# Side-chain swaps in a minibinder against a Parachlamydia DUF3887 protein

The target was the DUF3887 domain-containing protein from Parachlamydia.

Target sequence: MKYLFLSIALFFASFAAPNYASADYQSLLDSTSRYVEFVNQFGSEEGGAEGSESIFAPTFRKSVNGELSDETPESFLEQMEFAKIWVGGWYAQVLNVTVSPETQSATIYYICTTKEEKAYITFAMLHFNEDNQITELTTVYNLYAGQEDLVHIN

Starting binder sequence: DEELAKLYSLEEILEALRELKATLKSKKAKGELDEDEKEADALAGNPFFTKSWYRKLAGKVAKYIERKK

Predicted starting complex, target first:
């Protein structure tokens, strides 16, 4: 059974504080949804890096659990290819998204389930440039289910 | 091992990773992992790579390529 992603936008509308200019809020929400869709497309059996050039800024960095992981989108995409082969694929089930137009950022709370039957509870914070491309991705995760040794996660 | 990874292109590393994964799965089911294969297997299962984690696993893959030559 698969969950539909259309509920992400409706979920936000249900919990939003007073809106700023609706275009700024909506564009950040749309950009966040595109990132989640990209992650899930990449994690699917048929997917790859299609569309990444519109999602990530050329000036980009990623951190994982407080450690710098990637300094370019290409490095991140390489690691995604490596990870996909190693875990077989994944699916990110979004539990909550918070958008901040004031800081041009969004935070995604999700569970990442791999084809090797491990599940990771994850927070991802995204910062965007004026073109709604991601300039910074900060991920914090922990093993939620499975028998993974946490010492080697970092 | 990590220095060996520098001798190989990303494409070579990714192709060998597919082969290594299949090999480890088969050998693990039979209880036949050697020490290097046990170390590679211990790095498995996490989709969230740091830079240091990536380099360690790529090194194990490069060592696997060398052994197949």
């Amino acid at each position: 059974m698969k969950y539909l992603f259309l509920s992400i936008a409706l979920f936000f509308a249900s919990f939003a504080a007073p809106n700023y200019a609706s275009a700024d809020y909506q564009s950040l929400l749309d950009s966040t949804s595109r990132y989640v869709e990209f992650v899930n497309q990449f994690g699917s059996e048929e997917g790859g890096a299609e569309g990444s050039e519109s999602i990530f800024a050329p000036t980009f960095r990623k951190s994982v659990n407080g450690e710098l992981s990637d300094e370019t989108p290409e490095s991140f995409l390489e690691q995604m290819e490596f990870a996909k082969i190693w875990v077989g694929g994944w699916y990110a089930q979004v539990l909550n998204v918070t958008v901040s137009p004031e800081t041009q950022s969004a935070t995604i709370y999700y569970i990442c389930t791999t084809k090797e039957e491990k599940a990771y509870i994850t927070f991802a914070m995204l910062h965007f440039n004026e073109d709604n491309q991601i300039t910074e991705l900060t991920t914090v995760y922990n093993l939620y289910a499975g028998q993974e040794d946490l010492v080697h996660i970092n | 091992d990590e220095e060996l990874a520098k001798l190989y292109s990303l494409e070579e590393i990714l192709e060998a990773l597919r082969e290594l994964k299949a090999t480890l799965k088969s050998k693990k089911a039979k209880g036949e992992l050697d020490e290097d294969e046990k170390e590679a297997d211990a790095l498995a299962g996490n989709p969230f790579f740091t830079k240091s984690w990536y380099r360690k696993l790529a090194g194990k893959v490069a060592k696997y390529i060398e052994r197949k030559k």

However plausible they seem, the structures and binding effects described here were all computed, not measured.

## L57F

Swapping L57 in the binder's helix 4 for phenylalanine left predicted binding about level with the starting design, which remained the reference, the best design so far. Leucine lay against target F82 and W86, and phenylalanine did the same. The extra aromatic surface found no new partner.

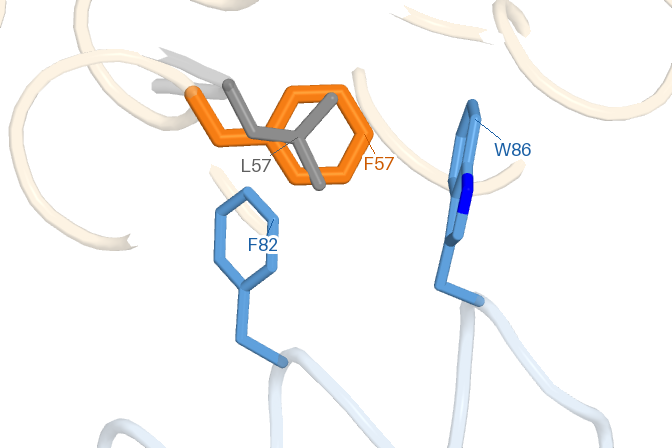
L57F beside target F82 and W86, with the old side chain in gray, the new one in orange and target residues in blue. The close-ups each come from a single predicted structure, whose polar contacts are dashed; a bond that most other predictions lack is treated as absent in the text.

## F48R+T50A

These two swaps in the binder loop between helices 3 and 4 were expected to make little difference to affinity, and were not kept. F48 had covered target C112, Y120, T122, T139 and Y141, whereas R48 offered only a backbone hydrogen bond to Y141. T50 had rested on target V64 and E67, while A50 merely grazed S69.

Elsewhere, binder G45 and N46 lost hydrogen bonds to the target, and A44 and Y54 gained them. Such trades may have offset the loss of the ring.

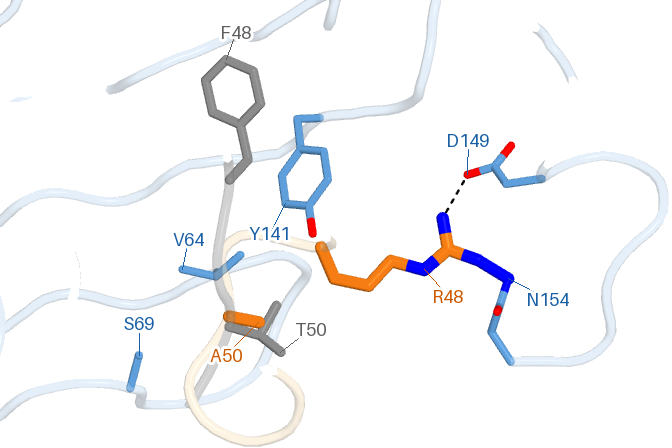
F48R+T50A near target V64, S69 and Y141, with the old binder superimposed on the new pose.

## Y54F

Y54F, in binder helix 4, roughly tied with the reference and did not replace it. With or without its hydroxyl, the ring sat against target Q79 and F82, suggesting that it was the useful part of this tyrosine.

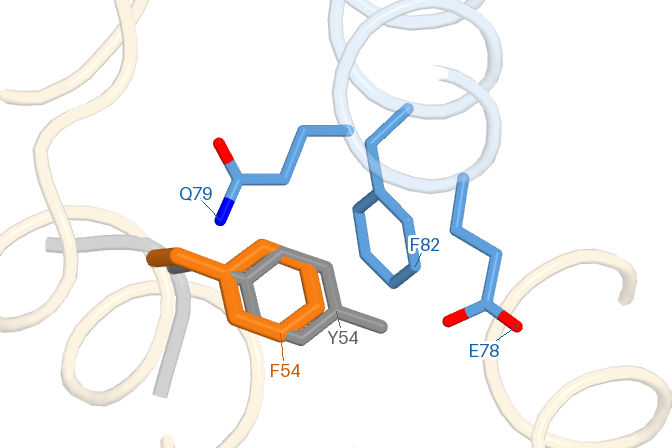
Y54F with target E78, Q79 and F82.

## L17I

L17I, in binder helix 2, was predicted to diminish binding and was dropped. Leucine had nestled among F82, I85 and W86 on a target helix, but the isoleucine design could not be placed reliably. Isoleucine has the same size yet branches next to the backbone, which may have fitted this spot poorly.

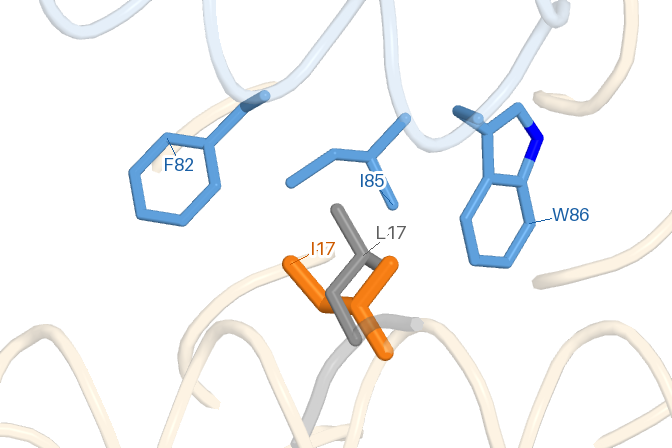
L17I with target F82, I85 and W86.

## L17A

Trimming the same binder residue to alanine left expected affinity essentially unchanged, so the reference stood. A17 still touched target F82 and I85 but no longer reached W86, which binder L20 now contacted. Binder F49 also lost its backbone hydrogen bond to target S69. Leucine's bulk seemed dispensable, perhaps because a neighbour one turn along could cover for it.

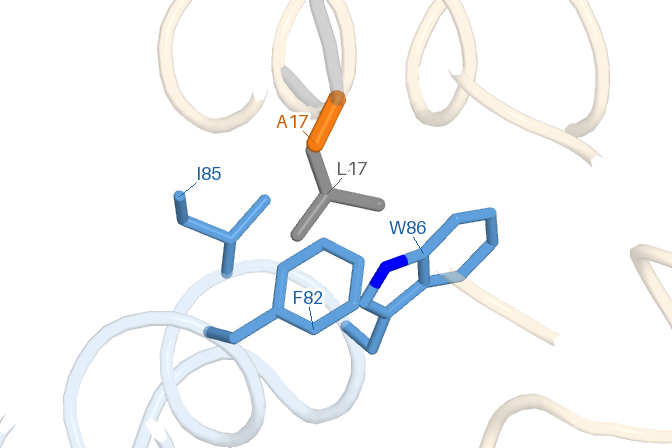
L17A with target F82, I85 and W86.

## F49A+L57P

The design combining F49A in the binder loop with L57P in helix 4 was inferior by the score and was set aside. F49 had leaned on target Q79, F82 and A83, and L57 on F82 and W86; afterwards no dependable binding arrangement emerged. Alanine removes a large nonpolar surface and proline tends to break helices, so either swap could have been responsible.

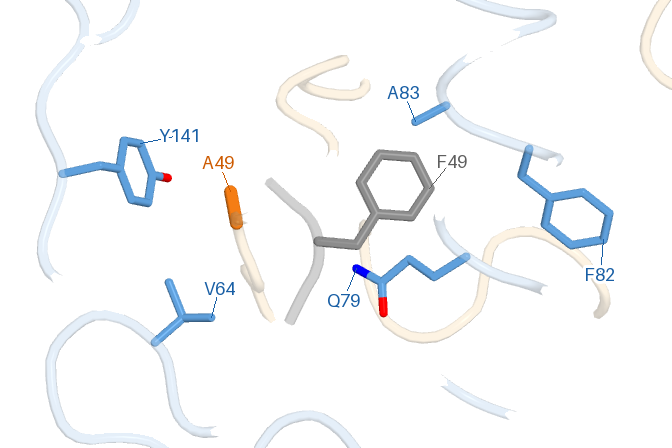
F49A with target V64, Q79, F82, A83 and Y141.

## L17W

Tryptophan in place of binder L17 was expected to reduce affinity, and leucine stayed. The modelled complex was too uncertain to show what replaced the contacts with target F82, I85 and W86. Since alanine had been tolerated, the simplest inference was that the indole needed more room than the site offered.

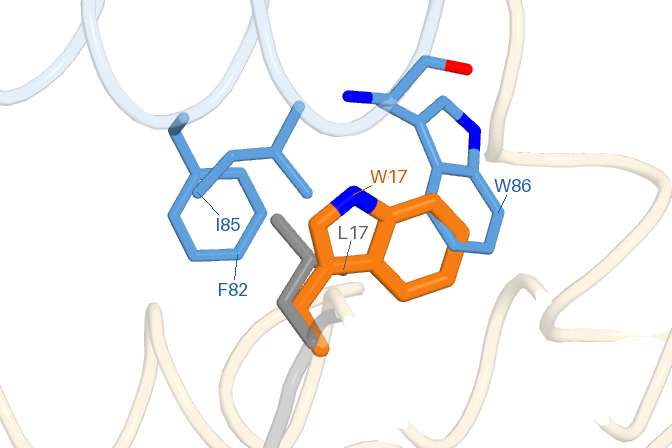
L17W superimposed on the earlier design's pose, beside target F82, I85 and W86.

## L17I+W53Y

Pairing L17I with W53Y in binder helix 4 was predicted to diminish binding, and neither was retained. L17 had contacted target F82, I85 and W86, while W53 only brushed I153 and N154 at the target's C terminus. The new design had no trustworthy placement. L17I alone had behaved likewise, so tyrosine evidently did not rescue it, though its own effect remained unknown.

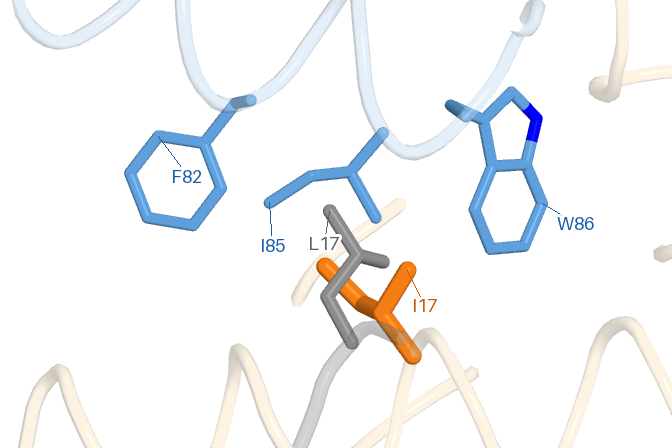
The L17I swap of this pair, with target F82, I85 and W86.

## L57Y

With tyrosine at binder position 57, the design was inferior by the score and was discarded. Leucine's contacts with target F82 and W86 gave way to an unresolved interface. Phenylalanine had been accepted here, which pointed to the hydroxyl: it may have been too long a reach, or costly to bury without a partner.

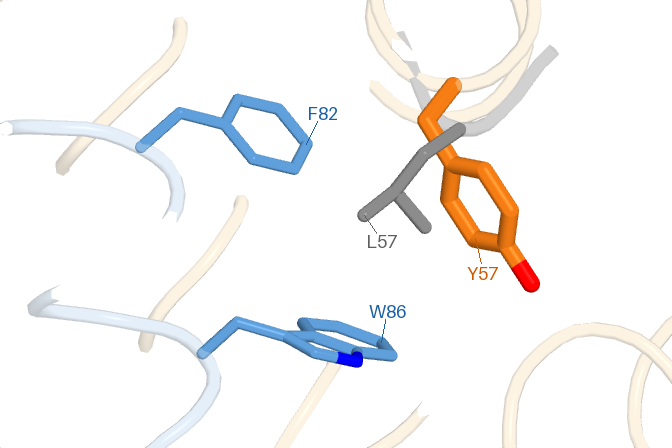
L57Y with target F82 and W86.

## F49L

F49L in the binder loop had no appreciable effect on predicted binding, leaving the starting design as the reference. Leucine kept the contacts with target Q79 and A83, but lost F82 and the backbone hydrogen bond to S69. A smaller hydrophobic side chain apparently sufficed in this pose.

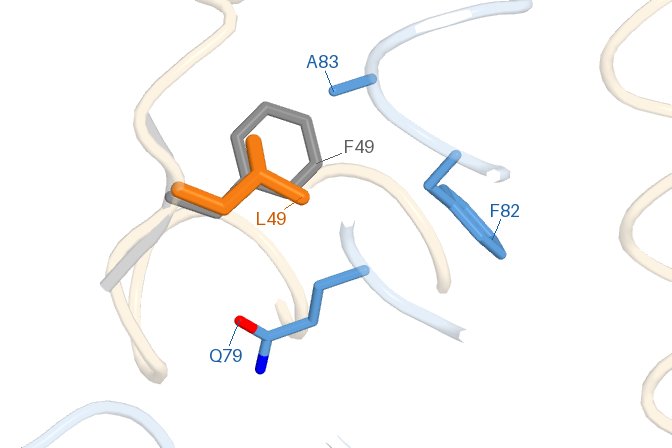
F49L with target Q79, F82 and A83.

## L10H+F48T

Together, L10H in binder helix 2 and F48T in the loop were predicted to boost binding, and this design became the reference. Histidine preserved leucine's contact with target E78 and added a hydrogen bond to E81, a sensible pairing of a polar ring with an acidic patch. Threonine gave up phenylalanine's broad packing and bonded through its backbone to target Y141.

The binder also shifted on the target. Its L20 met target W86, its F49 met V87, and the backbone hydrogen bond to target Y120 passed from binder G45 to P47, while binder N46 lost its bond to Y141. This comparison could not divide the credit between the swaps.

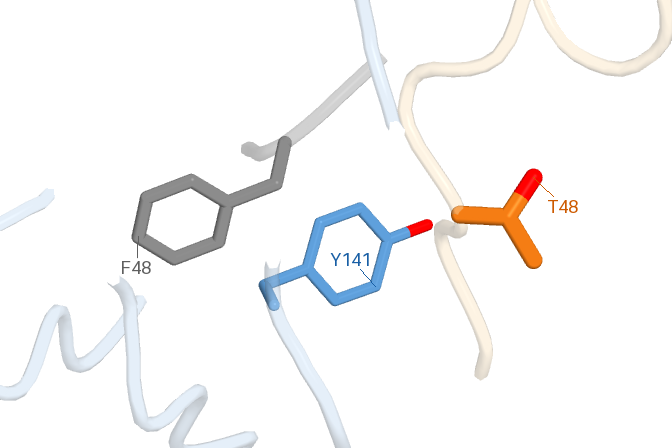
F48T beside target Y141, with the old binder superimposed on the new pose.

## G45Q

G45Q, at the end of binder helix 3, was superior by the score and was carried into the reference. Glycine had scarcely reached target K118, whereas glutamine hydrogen-bonded to it through the backbone. Binder A58 gained contact with target F82, although L20 lost target W86 and P47 lost V87 and Y120. Because the new bond did not use the side chain, the benefit may have come from a change in how the helix end sat.

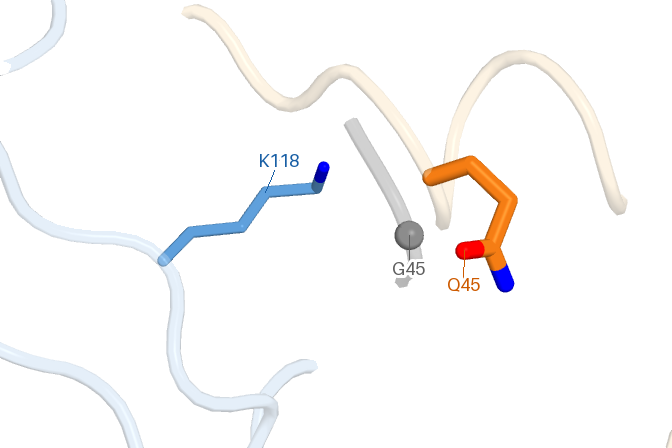
G45Q with target K118.

## H10L

Returning binder position 10 to leucine was expected to reduce affinity, so histidine was retained. Leucine touched target E78 and even added F82, but could not hydrogen-bond to E81. This swap isolated position 10 and suggested that a polar partner for the glutamate was worth more than extra nonpolar contact.

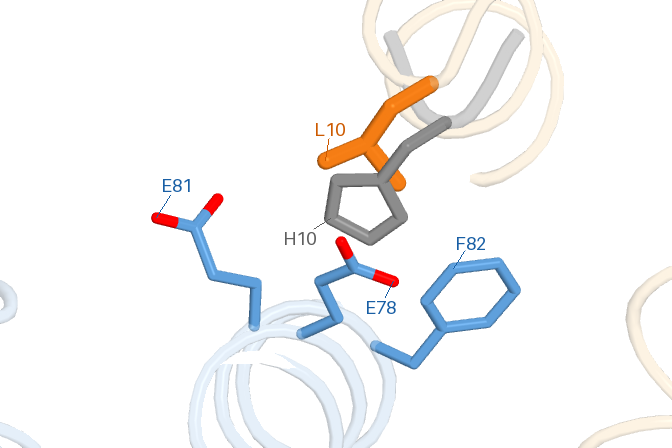
H10L with target E78, E81 and F82.

## F49M+T50I

The binder loop swaps F49M+T50I were predicted to diminish binding sharply and went no further. In the reference, F49 lay against target A83, V87 and Y120, and T50 only skimmed V64 and E67. No credible docked structure was obtained for the new design. Exchanging a rigid ring for flexible methionine may have loosened the loop, but a penalty from isoleucine could not be excluded.

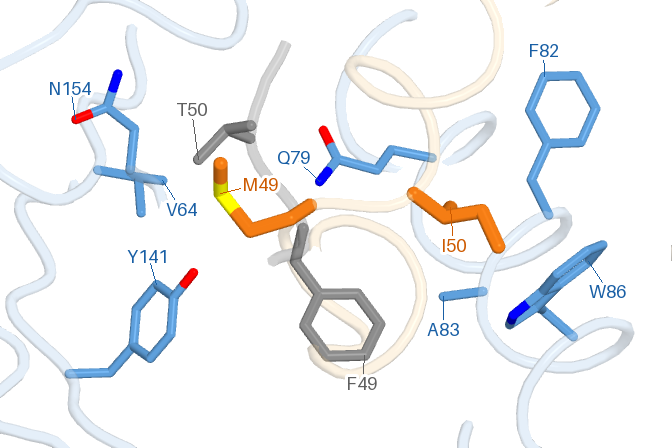
F49M+T50I with target residues including V64, F82, A83 and Y141.

## L17S

Serine at position 17 of binder helix 2 was expected to enhance affinity greatly, giving a new reference. It let go of target F82, stayed against I85 and W86, and added a hydrogen bond to W86. Binder L20 regained W86 and binder P47 recovered target V87 and Y120, while binder W53 lost its contact with W86.

A plausible reading was that this cramped site accepted leucine or alanine, disfavored early branching or greater bulk, and rewarded a small hydroxyl able to pair with the indole NH. The other swaps here were made in the starting design, however, so the comparison was imperfect.

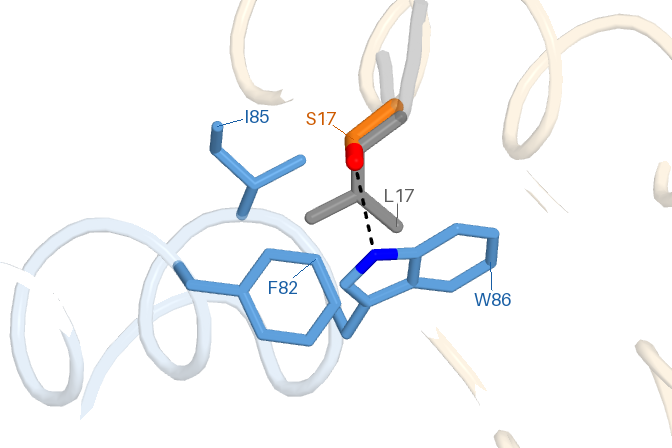
L17S with target F82, I85 and W86.

## Q45A

Shortening binder Q45 to alanine gave a design about equal by the score, and glutamine stayed. The backbone hydrogen bond to target K118 dwindled to a glancing contact, so neither that bond nor the amide seemed essential. Both residues favor helices more than glycine does, which might better explain the earlier gain from G45Q.

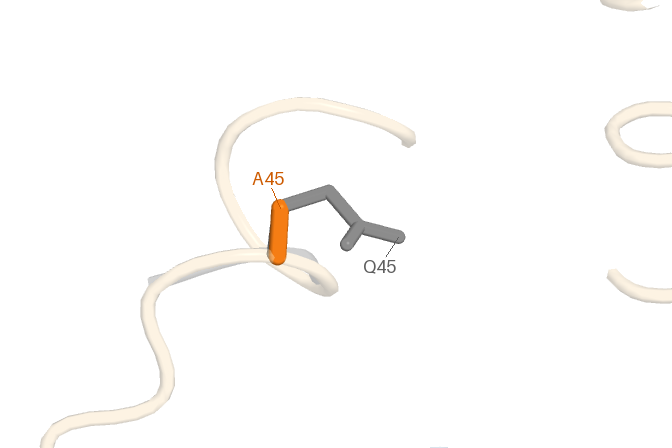
Q45A, with no target residue near enough to be drawn.

## A44W

A44W, in binder helix 3, was predicted to leave binding much as it was, and was not adopted. Alanine already touched target W86; tryptophan kept that contact and added a hydrogen bond to the W86 backbone. Meanwhile binder W53 lost contact with target A83, which may have cancelled any gain.

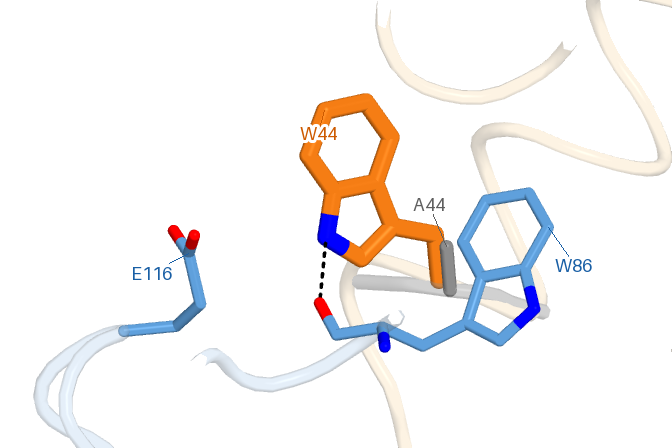
A44W with target W86 and E116.

## The final design: L10H+L17S+G45Q+F48T

The best design overall was the reference established by L17S. It was far superior to the start by the score, and its interface was predicted with confidence.

Final binder sequence: DEELAKLYSHEEILEASRELKATLKSKKAKGELDEDEKEADALAQNPTFTKSWYRKLAGKVAKYIERKK

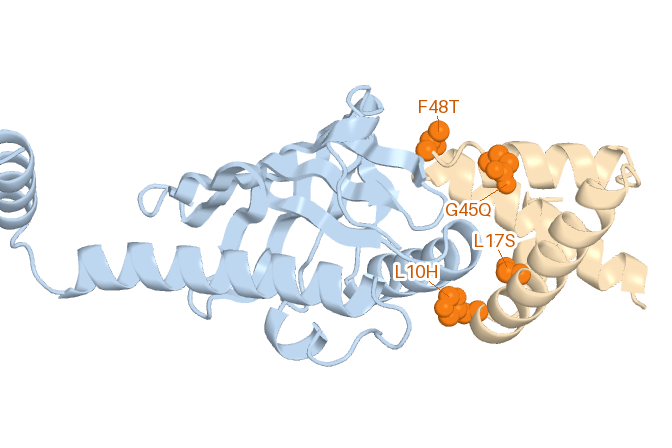
The whole final complex, with the target in pale blue, the binder in pale orange and side chains that differ from the start as orange spheres.

## What the predictions favored

The modelled interface centred on the target helix bearing F82, I85 and W86. Binder I13, L14, L20 and L24 from helix 2, A44 from helix 3, and W53, Y54, L57, A58 and V61 from helix 4 surrounded it with largely nonpolar surface. Alongside these, the predictions favored well-placed polar groups: a small hydroxyl at binder position 17 for target W86, and histidine at position 10 for target E81. Binder K21, never varied, added hydrogen bonds to the target backbone and a salt bridge to E116.

The binder loop held target Y120 and Y141 through the backbones of P47 and T48. Position 48 did not require a ring, while position 49 suited phenylalanine or, in the starting pose, leucine. Just before the loop, glutamine or alanine appeared preferable to glycine at position 45.

Larger aromatics brought no predicted gain as A44W or L57F. The predictions argued against isoleucine or tryptophan at binder position 17, tyrosine at 57, leucine at 10, and the pairs F49A+L57P and F49M+T50I.